Biochemist: Let's start with the target, the ribosomal-protein-alanine N-acetyltransferase from Hyphomicrobiales, an enzyme that acetylates the N-terminus of a ribosomal protein. The binder is an 80-residue minibinder. Here are the two sequences.
Target: MRIPFMQPRQREFAVGPLTASDLAALAAIHREDFARPWSEEEFHGLLTQDTVFGFTVREVGHGQEAPAGFVLARLVAGEGEILTVAVARASRRQGLGWQLMDAVLRDLHARRAEALFLEVDESNAAALALYRRLGFLQVGRRANYYANARGPAGGALVMRRDLR
Starting binder: MDADEPIVMRFRNADDDVVVEISRAPDRPGRFVLKVGRRSRRTGRTEPWSVYELEADALRAQFNRLLRELAEQGFRLISA

Backbone model:
């Protein structure tokens, strides 16, 4: 059935498992926002580890096959860790961070993980709000100190989500 | 761990030394400080110290993650 005067639809996105075929796209997305972006080789190294898993999110529809965002996580001895999460700039404000993080939380819960940890820049208000809505609580912080520097060079919060 | 004395561990691989220090946070019961420093023996370069302040369960999780990363990079404990 054909609809001749169809209005533009809202963009729809679907979550799926992250695989090695995504490496170039992961590196490209990561490069958009990170001062030291990870290479394809670094992503490959992570994906060869049995404890590492991830999800991608892709726009549903015509011609869009590259991921719009992804998350990598690790599970060891019942404890989960977010390694990185990134959303392509062109696909921001579509709830993709929520979708990706929710997928990790559901997977870890199904695997009976006890908790999920992450670090987030203390100045990243949008990510902090997202993580609080997802039930993460602050359990610490990290700062980096350079030799002969006055005070720390920046700060991150350490957050935990209990999964029971 | 003893009240005011830090635990200091030193690790070494082919090129680098790592120092890990754990202590109680001053004036904050139930909180701990984890410091991690890394230096190249070949060049003398040092990385910025990573300093964490953490609740007890978070300290345990962070320390276990650090040990896994060090083992993956070929580090072994040389003093504690």
């Amino acid at each position: 059935m054909r609809i001749p005067f169809m209005q533009p639809r809202q963009r729809e996105f679907a979550v799926g498992p992250l695989t090695a075929s995504d490496l170039a796209a992961l590196a490209a997305i990561h490069r958009e926002d990170f001062a030291r972006p990870w290479s394809e080789e670094e992503f490959h190294g992570l994906l060869t580890q049995d404890t590492v898993f991830g999800f991608t999110v892709r726009e549903v529809g015509h011609g869009q096959e590259a991921p719009a965002g992804f998350v990598l996580a690790r599970l060891v001895a019942g404890e989960g860790e977010i390694l990185t999460v990134a959303v392509a700039r062109a696909s921001r404000r579509q709830g993709l961070g929520w979708q990706l993080m929710d997928a990790v939380l559901r997977d870890l819960h199904a695997r009976r993980a006890e908790a999920l940890f992450l670090e987030v820049d203390e100045s990243n208000a949008a990510a902090l709000a997202l993580y609080r809505r997802l039930g993460f609580l602050q359990v610490g912080r990290r700062a980096n100190y350079y030799a002969n520097a006055r005070g720390p060079a920046g700060g991150a919060l350490v957050m935990r989500r209990d999964l029971r | 761990m003893d009240a005011d004395e830090p635990i200091v561990m030193r690790f070494r691989n082919a090129d680098d030394d790592v120092v890990v220090e754990i202590s109680r946070a001053p004036d904050r019961p139930g909180r701990f400080v984890l410091k991690v420093g890394r230096r190249s023996r070949r060049t003398g370069r040092t990385e910025p110290w990573s300093v964490y302040e953490l609740e007890a369960d978070a300290l345990r999780a962070q320390f276990n993650r650090l040990l896994r990363e060090l083992a993956e990079q070929g580090f072994r404990l040389i003093s504690a």
How does the starting design sit on the enzyme?

Structural biologist: It uses two surfaces. Its fourth strand, residues 49 to 55, lies along the target strand running from Val139 to Tyr145, and the two backbones hydrogen-bond to each other. Beside it, the binder's first helix reaches across with Ala58, Arg60, Ala61, Arg65 and Arg68, meeting a patch that mixes greasy residues (the target's Val76 and Phe117) with acidic ones (its Glu79 and Glu81). These structures, and every outcome we discuss, are computed rather than measured, so real binding could behave differently.

Biochemist: Then the starting design is our first baseline. Gain, loss or no change from Q62R?

Structural biologist: No change is predicted, so the baseline stays as it is. Residue 62 is on the binder's helix, where Gln62 makes only slight contact with the target's Glu119. Arg62 forms a salt bridge with that glutamate. The charges are well matched, but a pairing at this spot seems to add little overall, perhaps because it is exposed to water.

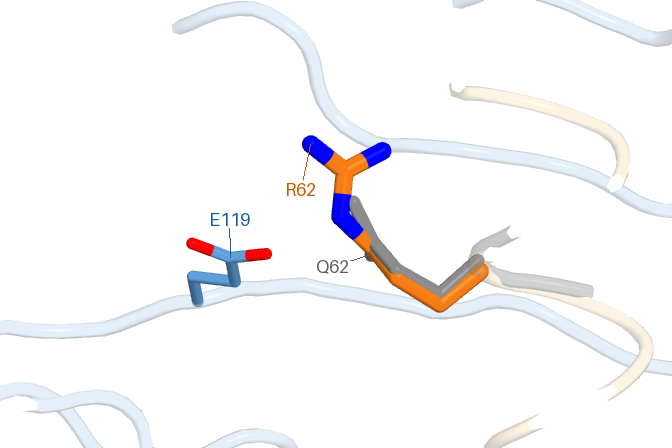
Q62R on the binder, with the old side chain in gray, the new one in orange and the target's Glu119 in blue. Each close-up shows one of several predicted models, with close polar atoms joined by dashes; the discussion ignores those that don't recur across predictions.

Biochemist: I wonder if you could help me understand the effect of E72K on how well the binder recognises the target.

Structural biologist: Recognition looks essentially the same in the prediction, and the baseline is kept. Glu72 sits further along the helix, in light contact with the target's Gln49 and Arg74. Lys72 hydrogen-bonds to Gln49, but it also brings a positive charge close to Arg74, which is positive too. The new bond and the repulsion may roughly cancel.

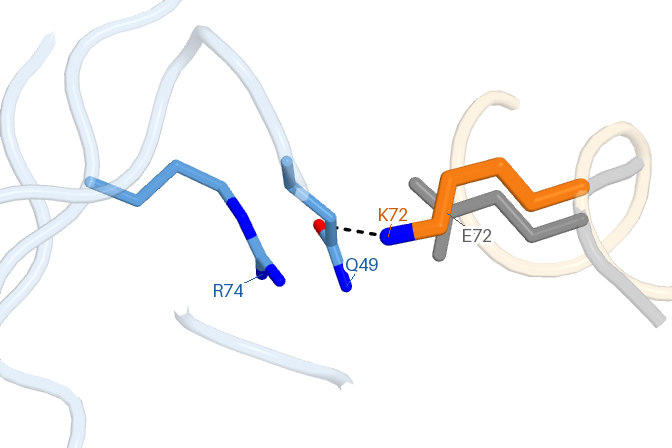
E72K on the binder, with the target's Gln49 and Arg74.

Biochemist: Does R68H leave binding unchanged?

Structural biologist: No, predicted binding goes up, and R68H becomes the new baseline. Arg68, on the helix, rests against the target's Val76. His68 keeps that contact and also lies against Arg74. Nearby, the binder's Glu69 now forms a salt bridge with Arg74, while its Asp57 loses one with the target's Arg160. A likely reason for the gain is that histidine carries less positive charge than arginine, which should suit a place next to Arg74.

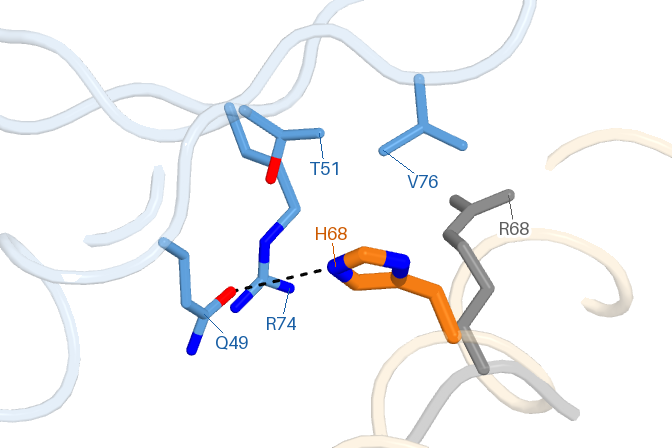
R68H on the binder, with the target's Gln49, Thr51, Arg74 and Val76.

Biochemist: What happens to affinity for the target when R60M is introduced into the binder?

Structural biologist: Predicted affinity falls, by a large margin, so the R68H design remains the baseline. Arg60 is a helix residue that forms a salt bridge with the target's Glu79. With Met60 the model no longer places the binder with confidence, so there are no new contacts to interpret. Methionine has no charge to offer Glu79, and that is a plausible cause.

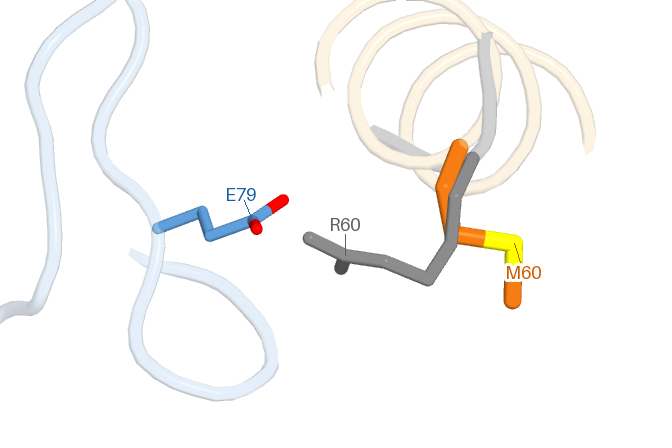
R60M on the binder, laid onto the earlier design's pose, with the target's Glu79.

Biochemist: Could you possibly give me your verdict on Y52W: a help, a hindrance, or neither for binding the target?

Structural biologist: Neither, really, according to the prediction, and the baseline is unchanged. Tyr52 is on the pairing strand, where it hydrogen-bonds to the target's Glu119 and lies against Arg142 and Val158. Trp52 keeps the hydrogen bond and the contact with Arg142 but loses Val158. Elsewhere, the binder's Arg65 picks up a salt bridge with Glu81. Both side chains are large aromatics that can hydrogen-bond, which may be why they are interchangeable here.

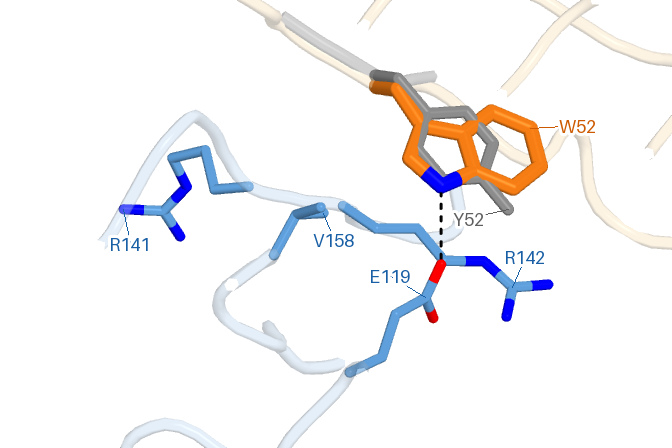
Y52W on the binder, with the target's Glu119, Arg141, Arg142 and Val158.

Biochemist: Gain, loss or no change from R65Y?

Structural biologist: No change is expected, and the baseline holds. Arg65, in the middle of the helix, lies against the target's Glu81 and Phe117. Tyr65 touches more: Val76, Glu79, Glu81 and Phe117, with a hydrogen bond from its side chain to the backbone of Gly80. The binder's His68 also gains a hydrogen bond to Thr51. On contacts alone this looks like an improvement, and they don't explain why none is predicted.

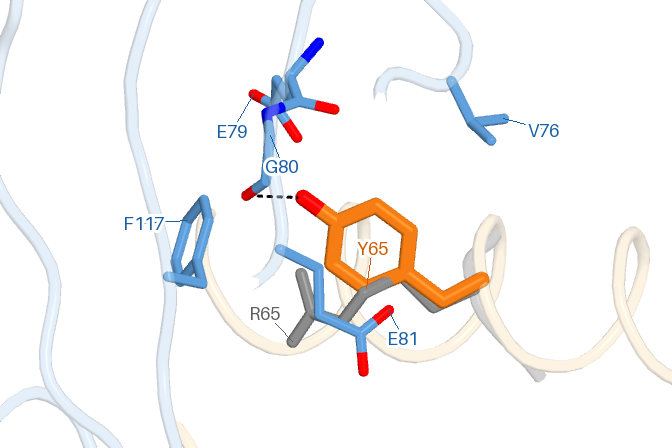
R65Y on the binder, with the target's Val76, Glu79, Gly80, Glu81 and Phe117.

Biochemist: I wonder if you could help me understand the effect of R60K on how well the binder recognises the target.

Structural biologist: Recognition is predicted to be essentially the same, so the baseline keeps Arg60. Lys60 has no steady contact with the target, and the salt bridge to Glu79 is gone. The binder's Ser50 now touches Arg142. Since R60M also lacks that salt bridge yet does far worse, the bridge itself may matter less than having a positive charge near Glu79.

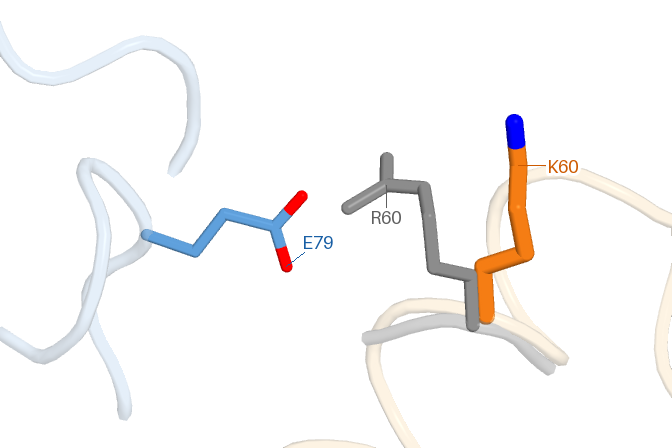
R60K on the binder, with the target's Glu79.

Biochemist: Does S50V leave binding unchanged?

Structural biologist: Yes, unchanged as far as the model can tell, and the baseline stays. Ser50 is near the start of the pairing strand and hydrogen-bonds to the target's Asn144. Val50 cannot make that bond with its side chain and rests against Arg142 instead. It seems that the serine's hydrogen bond contributes little, or that the new contact makes up for it.

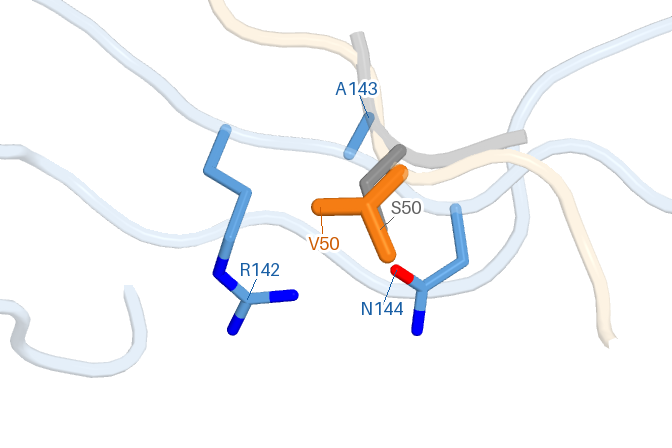
S50V on the binder, with the target's Arg142, Ala143 and Asn144.

Biochemist: What happens to affinity for the target when L54W is introduced into the binder?

Structural biologist: Affinity falls a long way in the prediction, and the baseline keeps Leu54. That leucine, on the pairing strand, nestles against the target's Gly140 and Val158. Trp54 keeps only Val158. Around it, the binder's Tyr52 loses Val158 and its Arg60 loses the salt bridge with Glu79. New contacts from Ser50, Gln62 and Arg65 do not make up for this. Tryptophan is probably too bulky for the space.

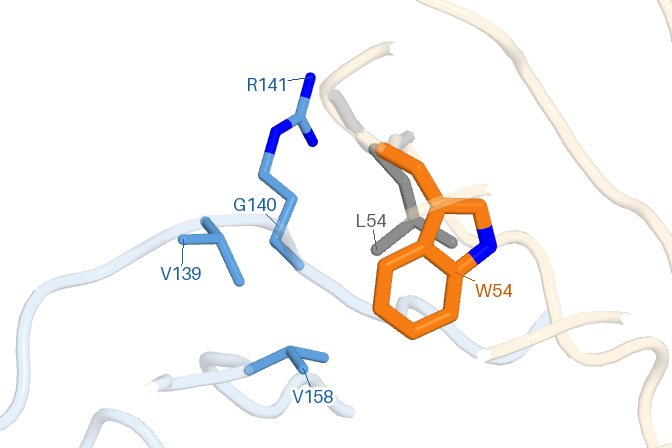
L54W on the binder, with the target's Val139, Gly140, Arg141 and Val158.

Biochemist: Could you possibly give me your verdict on A58E: a help, a hindrance, or neither for binding the target?

Structural biologist: A hindrance, and a large one by prediction, so the baseline is not altered. Ala58 is near the start of the helix, against the target's Val139. Glu58 still touches Val139 and even gains a salt bridge with Arg160. However, the binder's Glu55 loses both its backbone hydrogen bond and its packing with Val139, and Leu54 loses Val158. The larger side chain may be pushing the neighbouring strand out of place, at a cost one salt bridge doesn't repay.

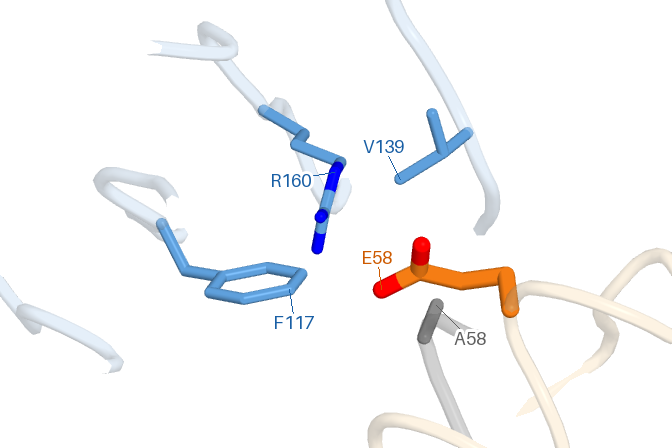
A58E on the binder, with the target's Phe117, Val139 and Arg160.

Biochemist: Gain, loss or no change from R65F?

Structural biologist: A gain is predicted, and this replacement joins R68H in the new baseline. Phe65 spreads over the target's Val76, Glu79, Gly80, Glu81 and Phe117, where Arg65 met only Glu81 and Phe117. His68 gains a hydrogen bond to Thr51, as it did with R65Y. Phenylalanine is tyrosine without the hydroxyl, so this spot apparently prefers a ring with no polar group, though the contacts don't settle why.

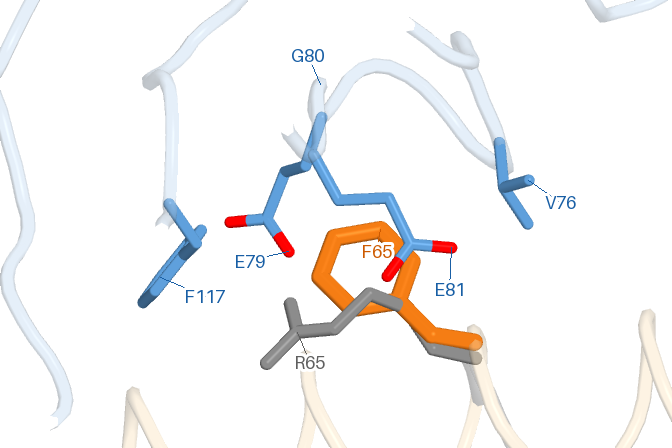
R65F on the binder, with the target's Val76, Glu79, Gly80, Glu81 and Phe117.

Biochemist: I wonder if you could help me understand the effect of S50N on how well the binder recognises the target.

Structural biologist: Recognition looks essentially the same by the model's reckoning, and the baseline keeps Ser50. Asn50 gives up the hydrogen bond to the target's Asn144 and lies against Arg142, just as Val50 did. A polar and a greasy side chain thus end up alike, which suggests that this position is not demanding.

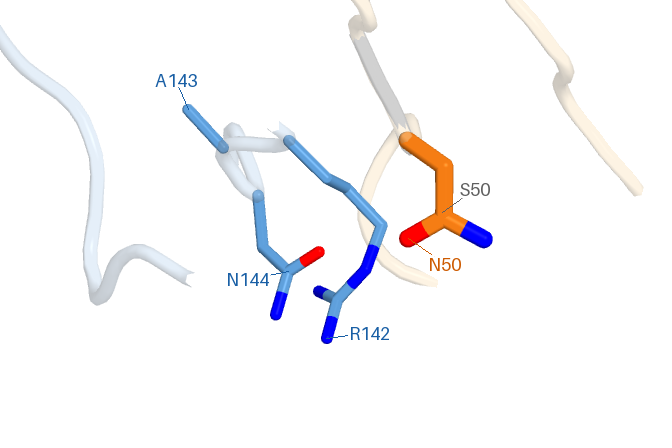
S50N on the binder, with the target's Arg142, Ala143 and Asn144.

Biochemist: Does E72D leave binding unchanged?

Structural biologist: Yes, the prediction has it unchanged, and the baseline stands. In this baseline Glu72 rests against the target's Gln49. Asp72 does the same and adds a hydrogen bond to it. The acidic charge is kept on a slightly shorter side chain, so a small effect is unsurprising.

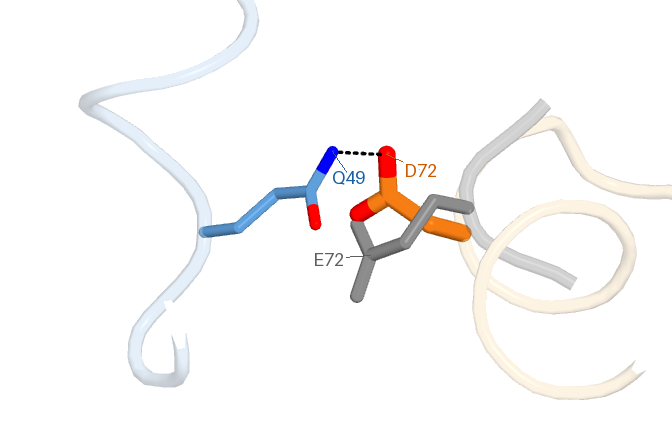
E72D on the binder, with the target's Gln49.

Biochemist: What happens to affinity for the target when P48E is introduced into the binder?

Structural biologist: Predicted affinity holds steady, and the baseline keeps Pro48. This residue is in the loop just before the pairing strand, against the target's Tyr146, and Glu48 keeps that contact. Next to it, the binder's Glu47 gains a backbone hydrogen bond with Ala147, and Trp49 now touches Tyr145. These extras bring no predicted benefit, and the contacts don't show why.

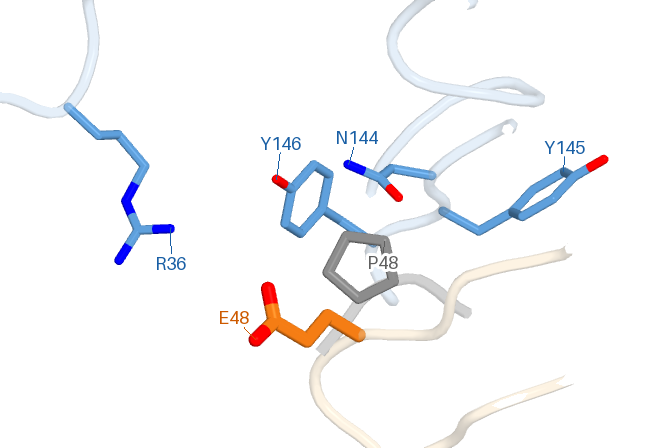
P48E on the binder, with the target's Arg36, Asn144, Tyr145 and Tyr146.

Biochemist: Could you possibly give me your verdict on F65L: a help, a hindrance, or neither for binding the target?

Structural biologist: A hindrance, says the prediction, and a plain one, so Phe65 stays in the baseline. Leu65 reaches only the target's Val76 and Glu81, losing Glu79, Gly80 and Phe117. The binder's Ala61 picks up Glu79, which does not compensate. Leucine is greasy as well, but it is smaller and has no aromatic ring, so it probably covers too little of this patch.

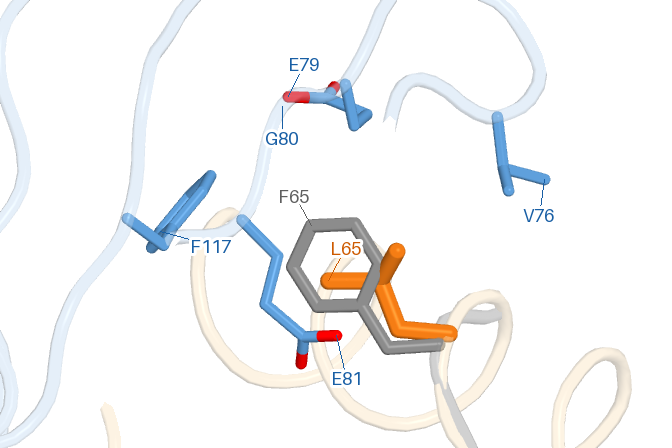
F65L on the binder, with the target's Val76, Glu79, Gly80, Glu81 and Phe117.

Biochemist: Which design is the best overall, then?

Structural biologist: The one carrying R68H and R65F, which is predicted to be far better than the starting design.
Best design: MDADEPIVMRFRNADDDVVVEISRAPDRPGRFVLKVGRRSRRTGRTEPWSVYELEADALRAQFNFLLHELAEQGFRLISA

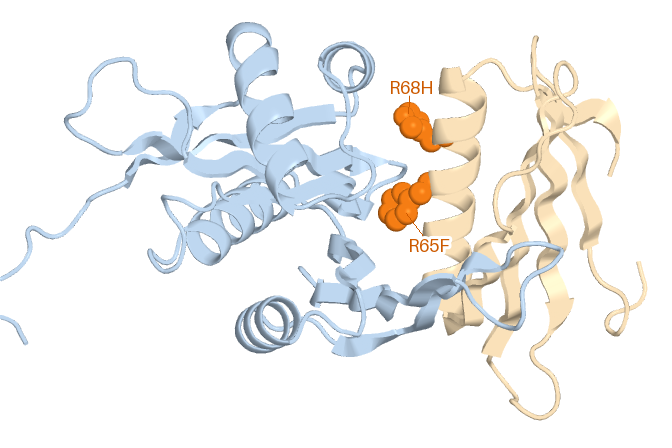
The whole complex, with the target in pale blue, the binder in pale orange and the side chains that differ from the start as orange spheres.

Biochemist: So what does this target want from a binder?

Structural biologist: The predictions favor a strand that pairs with the target's Val139 to Tyr145 stretch, with a helix packed beside it. On the helix, position 65 carries much of the gain. It calls for a large, greasy aromatic: phenylalanine does better than arginine, while tyrosine only matches arginine and leucine falls short of phenylalanine. Position 68, near Arg74 and Val76, favors histidine over arginine. Position 60 faces Glu79 and seems to need a positive charge, with arginine and lysine equally acceptable and methionine very costly.

Biochemist: And what should a designer avoid?

Structural biologist: Bulk where the strand and helix meet the target closely. Position 58 favors a small alanine over glutamate, even though the glutamate gains a salt bridge, and position 54 favors leucine over tryptophan. Positions 48, 50, 52, 62 and 72 tolerate the replacements tried, so they are poor places to look for large gains. Nor is a longer list of contacts a promise of tighter binding: Q62R and R65Y both add some, with no predicted benefit.